User: Which surface of the target, a DUF1842 domain-containing protein from Desulfovibrionaceae, does this nanobody cover?

Target: MPKLIYALMCADLIIDKESSSTSFIRTIEHAVVPELPSVLPPVYFASLWDLEGNEEAPFTVSLNLTDPSGQTTLLGIQEVAPATTVLHKMNFQLPGLKVEAEGKHLVSVAIKNGDNWETMAELPIFVFKSEGTA

Starting nanobody: QVQLQESGGGLVQPGGSLRLSCAASGFTFGKHMMNWVRQAPEKGLEWVSAISAKGGTTYYKDSVKGRFTVSRDNAKNTLYLQMNSLKPEDAAQYYCAKYLEDGGRASEYRGQGTQVTVSS

This is the structural model for those sequences.
């Protein structure tokens, strides 16, 4: 079973062609919006996985957004093809998250286990409405 | 180069049906999970459905379960979305999408989309 090494949200990322190292540009923990509802600018979800010797087995990942009221919206599903690398990168560009309330939102990543999903991380994003000045 | 072309949209009355198609080229279609996404101004971009590479597993947004059916024909490199019992909230530009990992980055490829309009 794949092991999640890290997960984060950022505004952009750069993957060095020669070293394959990733630089994360502006990690995201909160958003300030002028009004609600609002659509956030595009962001990246970035993650790194250790396949623990199962490099030839594909796995399926889902991303969900849970709002402060507890309502969950599926953001996407991706099937990860087998890889020959020791660690596997999996990065999603999310073209715009719709937020409808102030408060704690959770971006959750899960892997498929049979007919069920196993949550591997929950990334909080706090949404604040500006008070007409910021 | 990856190319995706959606078709089959149009104007329908509430309760009506449409079948969307997505013609794919420039990649090995049968090796990739495919997605349907839609975009309406009030909702932003919204994931709708996905189907595994071989077609054995399907996924749906809760609001469309039982009304929409995703399918694929790997011999024809074509993805389909059968939409029944259409509601005004289903009106949107519909896109088929795939993700391609390139250097550890999953890049989303979408076509130009096809418009679904549900009139009262």
């Amino acid at each position: 079973m794949p092991k999640l090494i890290y997960a984060l949200m950022c505004a952009d990322l750069i993957i060095d062609k020669e070293s394959s190292s990733t630089s994360f540009i502006r990690t995201i923990e909160h958003a300030v919006v002028p009004e609600l509802p609002s659509v956030l600018p595009p962001v990246y979800f970035a993650s790194l996985w250790d396949l623990e010797g199962n490099e030839e087995a594909p796995f399926t990942v889902s991303l969900n957004l849970t709002d402060p009221s507890g309502q969950t919206t599926l953001l996407g599903i991706q099937e990860v093809a087998p890889a020959t690398t020791v660690l596997h990168k999996m990065n999603f560009q999310l073209p715009g998250l719709k937020v409808e309330a102030e408060g704690k939102h959770l971006v959750s990543v899960a892997i498929k286990n049979g007919d069920n999903w196993e949550t591997m991380a929950e990334l909080p994003i706090f949404v604040f409405k500006s008070e007409g000045t910021a | 180069q990856v190319q995706l072309q959606e078709s089959g949209g149009g104007l329908v009355q509430p309760g009506g049906s449409l079948r969307l198609s997505c013609a794919a080229s420039g990649f090995t279609f049968g090796k990739h999970m495919m997605n349907w996404v839609r975009q309406a101004p009030e909702k932003g971009l919204e994931w709708v459905s996905a189907i595994s590479a071989k077609g054995g597993t399907t996924y749906y947004k809760d609001s469309v379960k039982g009304r929409f059916t995703v399918s694929r024909d790997n011999a024809k490199n074509t993805l389909y979305l059968q939409m029944n019992s259409l509601k005004p909230e289903d009106a949107a530009q519909y896109y088929c999408a795939k993700y391609l990992e390139d250097g550890g980055r999953a890049s989303e490829y979408r076509g130009q989309g096809t418009q679904v309009t549900v009139s009262s």

Expert: It covers a surface made mostly of beta strands. Binder M33, W47, Y59 and Y99 gather along the target strand from L74 to E79. In CDR3, R105 reaches target D12 and Y44, and A106 rests on target N91. Numbering is sequential along each chain, with no antibody scheme. All structures and binding effects here are computed and untested by experiment.

User: Is predicted binding better after Y99->V, or not?

Expert: Not. It's predicted to be worse. This CDR3 tyrosine lies against target Q78, and the shorter valine may not reach, though the mutant has no reliable pose to show this. The starting design remains the parent sequence, the best so far.

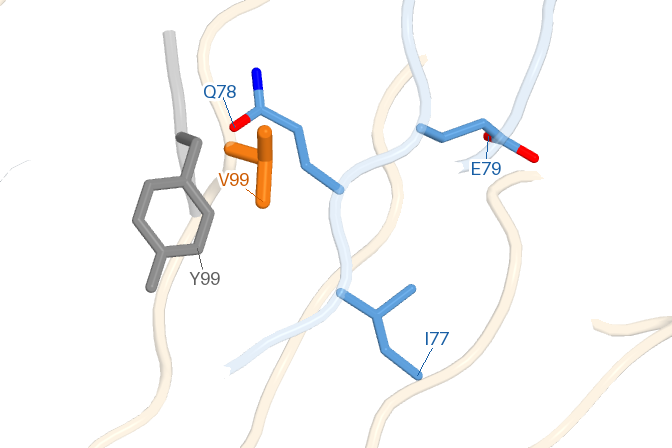
Y99->V is overlaid on the parent pose near target I77, Q78 and E79, with the old side chain gray, the new one orange and target residues blue. Only one of the repeated predictions is pictured each time, with dashes for its possible hydrogen bonds; the text follows the consensus of the predictions, so the two can differ.

User: In what direction, if any, would Y99->W with A106->Y move binding?

Expert: Sharply upward, in the prediction. Binder W99 keeps target Q78 and adds F92. Where alanine only rests on target N91, Y106 packs against target M90 and F92, hydrogen-bonds to H88, and pairs its backbone with those of N91 and Q93. Binder G104 also pairs with target N91, while R105 loses its salt bridge to target D12 and gains packing against L13.

CDR3 seems to settle alongside the target strand, with both rings covering nonpolar surface. The swaps share the credit, and this mutant becomes the parent sequence.

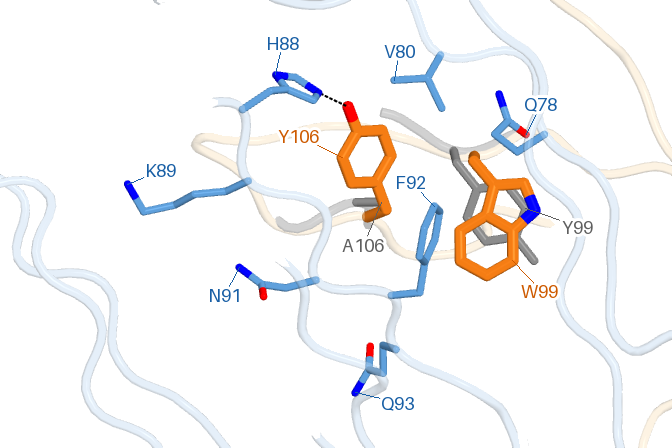
Y99->W and A106->Y are shown with target Q78, H88, N91, F92 and Q93.

User: Suppose someone makes M33->R and W99->K. Would that be an upgrade?

Expert: No, a large predicted downgrade. In the parent sequence, M33 in CDR1 lies across target I77, Q78 and E79, and W99 covers Q78 and F92. Burying positive charges there is probably costly, but the mutant cannot be placed with confidence.

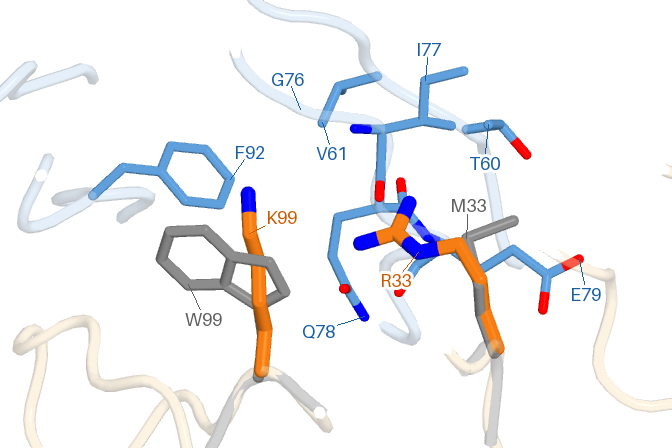
M33->R and W99->K are overlaid on the parent pose near target I77, Q78, E79 and F92.

User: Up, down or flat: how do A53->I and S107->G affect binding?

Expert: Down, by a wide predicted margin. Binder A53, in CDR2, hydrogen-bonds through its backbone to target E79, and S107, in CDR3, grazes target Q93. Isoleucine might crowd its site, or glycine might loosen the loop. With no dependable pose, the cause stays open.

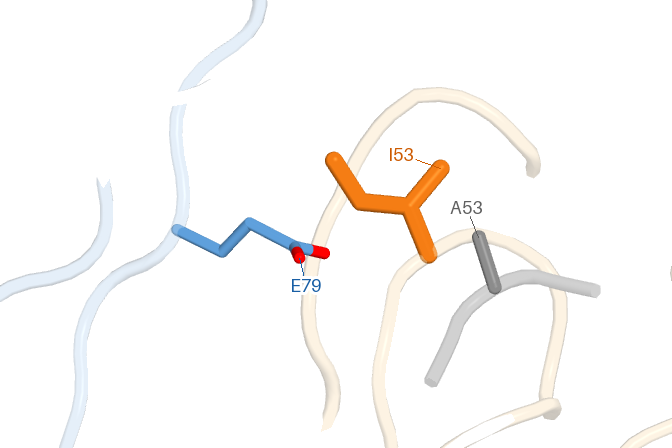
A53->I is shown beside target E79.

User: Does G104->Y make binding better, or not?

Expert: Not. It's predicted to be far worse. The new CDR3 tyrosine touches target I15, S20 and K89 and hydrogen-bonds to S20. Its backbone still bonds to target N91, but glycine's backbone-to-backbone pairing with that residue disappears, as does the bond from binder Y106 to target H88. The strand pairing may matter more than the added contacts.

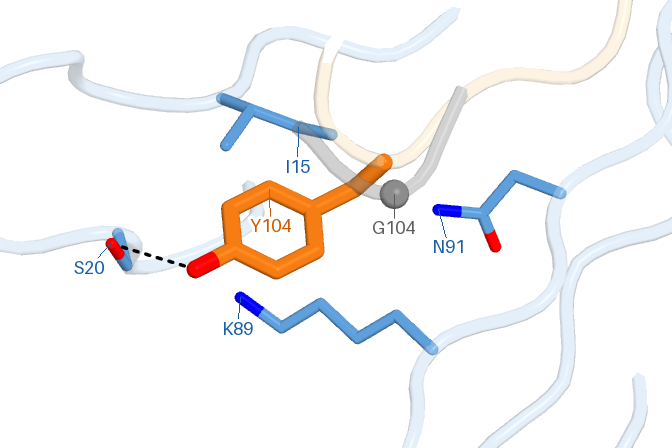
G104->Y is shown with target I15, S20, K89 and N91.

User: Which way, if any, would W99->L with Y106->L move binding?

Expert: Steeply downward, as modeled, and no convincing pose emerges. Both parent rings lie against target F92, with W99 also on Q78 and Y106 on M90. Leucine is nonpolar but lacks their broad faces, which suggests that hydrophobicity alone is insufficient in at least one position.

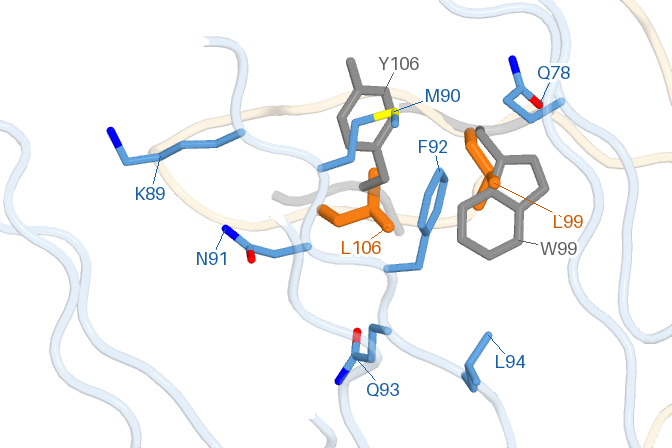
W99->L and Y106->L are overlaid on the parent pose near target Q78, M90, N91 and F92.

User: Would swapping in M33->N and R105->Q be an upgrade?

Expert: No, a severe downgrade is expected. The swaps remove the methionine lying along target I77 to E79 and the arginine that hydrogen-bonds to target Y44 and the L13 backbone. Short, polar asparagine may replace methionine's packing poorly, but the mutant's placement is uncertain and neither swap can be singled out.

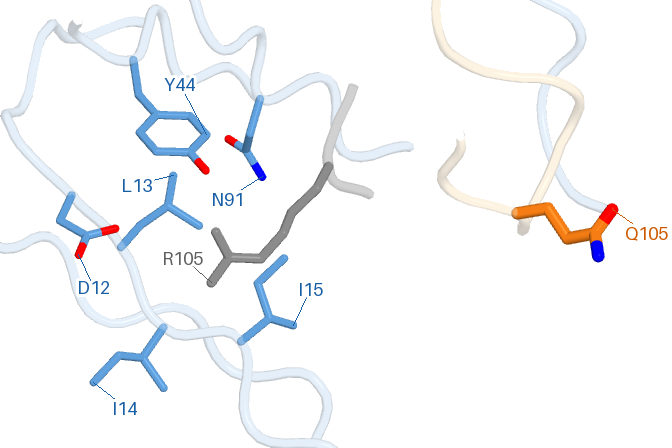
R105->Q is overlaid on the parent pose near target D12, L13 and Y44.

User: Up, down or flat for A53->S?

Expert: Flat, by prediction. Serine keeps the backbone hydrogen bond to target E79 and adds one through its hydroxyl. That bond may merely replace bonds to water, leaving little net gain. The parent sequence keeps alanine.

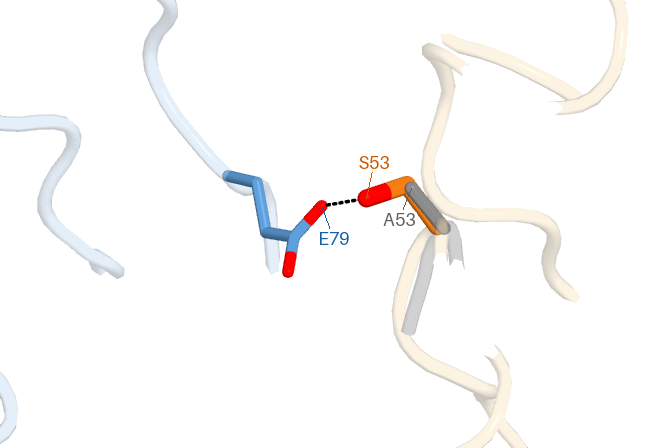
A53->S is shown beside target E79.

User: Is binding better after M33->I and Y106->D?

Expert: No, it's predicted to be much worse, with no trustworthy pose. Aspartate puts a charge where the binder's ring meets nonpolar target M90 and F92, a likely mismatch. Branched isoleucine may also fit less easily than methionine along target I77 to E79.

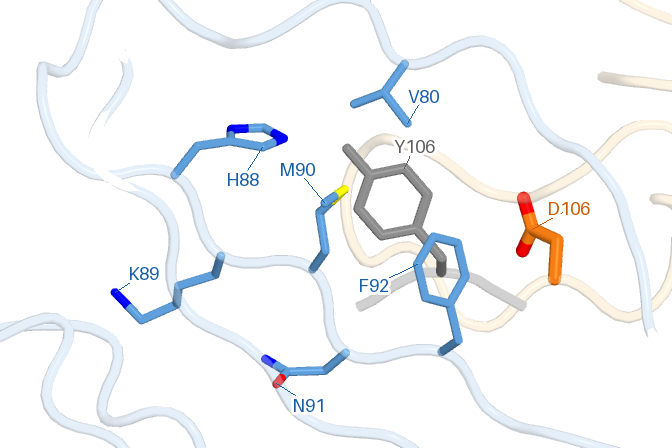
Y106->D is overlaid on the parent pose near target H88, M90 and F92.

User: In what direction would R105->V with S107->T move binding?

Expert: Upward, according to the prediction. Binder V105 gives up arginine's hydrogen bonds to target L13 and Y44 and only brushes L13, I15, Y44 and N91. Binder T107 hydrogen-bonds to target Q93, which serine hardly reaches. Both new residues are beta-branched and favor extended backbones, so they may steady the strand-like stretch around binder Y106. Both enter the parent sequence.

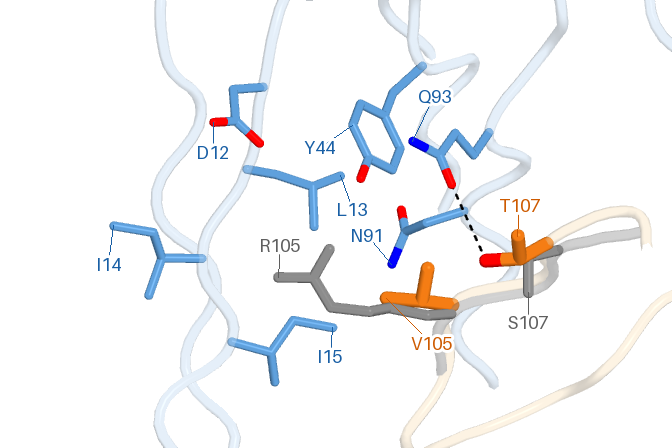
R105->V and S107->T are shown with target L13, I15, Y44, N91 and Q93.

User: Suppose someone swaps in E108->L. Is that an upgrade?

Expert: Yes, a predicted upgrade, and it joins the parent sequence. Neither residue at this CDR3 position makes lasting contact with the target, so direct contacts don't explain the gain. Elsewhere, binder W99 gains a hydrogen bond to the target I77 backbone, Y106 loses its bond to target H88, and T107 switches from bonding with target Q93 to packing against it. The effect may come through loop shape or the removed charge.

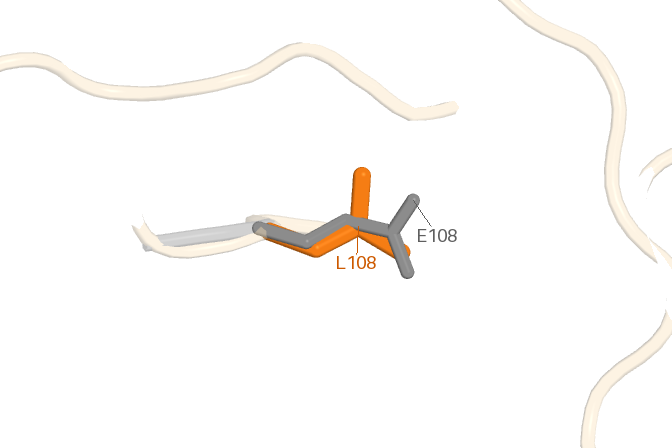
E108->L is shown with no target residue close enough to draw.

User: Answer with up, down or flat: what does G104->W do?

Expert: Flat, as computed, so glycine stays. Tryptophan adds packing against target I15 and K89, and binder V105 settles onto target Y44, without evident benefit. Unlike the tyrosine mutant, this one keeps the backbone pairing with target N91. That may be why its bulk is tolerated, although the two mutants have different parent sequences.

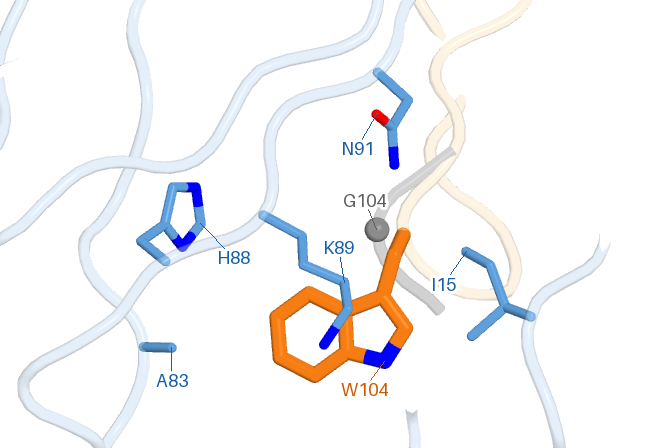
G104->W is shown with target I15, K89 and N91.

User: Is binding better after A50->F and S52->F, or not?

Expert: Not. It's modeled as worse. The small CDR2 residues only skim target I77 and E79, whereas F50 presses on target L74 and I77, and F52 on T60, I77, E79 and K112. Binder W47 and Y59 both lose target I77 and pick up contacts along L74 to G76, and Y59 loses its hydrogen bond to target K112. The new rings appear to displace useful neighbors.

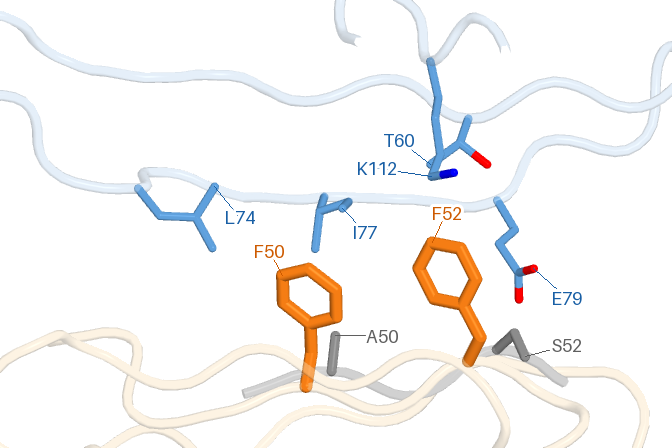
A50->F and S52->F are shown with target T60, L74, I77, E79 and K112.

User: Which way would M33->T with Y106->F move binding?

Expert: Downward, in the prediction. Binder T33 trades methionine's packing for hydrogen bonds to target E79. Binder F106 keeps target Q78, F92 and its backbone pairing but loses M90. Although binder V105 gains packing against target Y44 and N91, W99 loses its bond to target I77 and G104 its backbone pairing with N91. Either swap could be unsettling the fit.

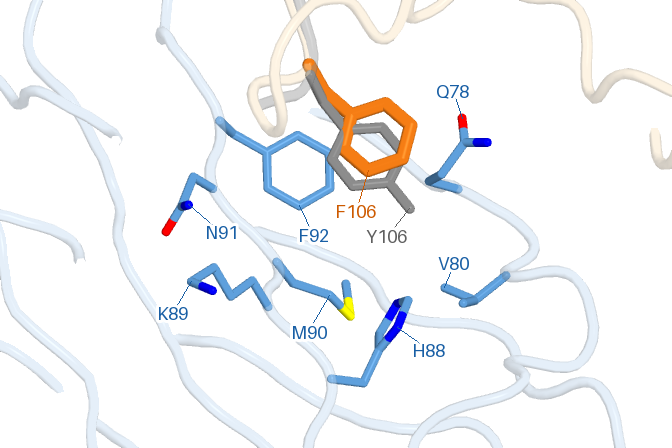
Y106->F is shown with target Q78, M90, N91 and F92.

User: Would S52->H with W99->V be an upgrade?

Expert: No, a large predicted downgrade. Histidine, like serine, makes only glancing contact. Binder V99 still meets target Q78 but loses F92 and the bond to the I77 backbone. Binder A53 also lets go of target E79, while W47 gains target G76 and Y106 regains H88. Losing the ring is a plausible cause, since valine alone at this position also hurts the starting design.

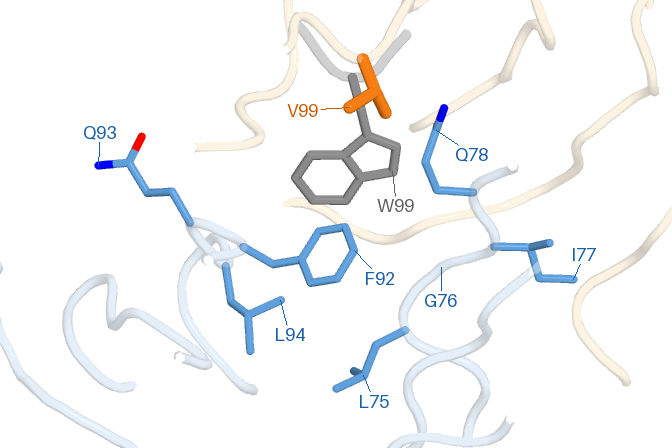
W99->V is shown with target I77, Q78 and F92.

User: Which design comes out best overall?

Expert: The one carrying Y99->W, R105->V, A106->Y, S107->T and E108->L. It is predicted to bind far better than the start, with a confidently modeled interface.

Its sequence: QVQLQESGGGLVQPGGSLRLSCAASGFTFGKHMMNWVRQAPEKGLEWVSAISAKGGTTYYKDSVKGRFTVSRDNAKNTLYLQMNSLKPEDAAQYYCAKWLEDGGVYTLYRGQGTQVTVSS

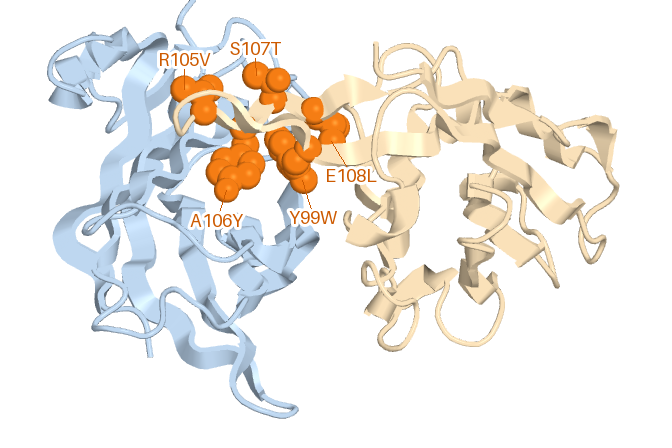
The whole complex shows the target in pale blue and the binder in pale orange, with side chains that differ from the start as orange spheres.

User: What does this target want from a binder?

Expert: The predictions favor a CDR3 that pairs its backbone with target N91 and Q93, through binder positions 104 and 106, and sets large aromatics, W99 and Y106, against target Q78 and F92. Around them, they favor valine and threonine together at binder 105 and 107, leucine over glutamate at 108, and glycine or tryptophan at 104.

Along the strand bearing target I77, they favor flexible, nonpolar binder M33 and aromatic W47 and Y59, with small residues at 50, 52 and 53. Mutants that put charges or smaller side chains at binder 33, 99 and 106, crowd CDR2 or break the backbone pairing all fare worse, though much of that evidence comes from paired swaps. Extra contacts alone are no assurance of better predicted binding.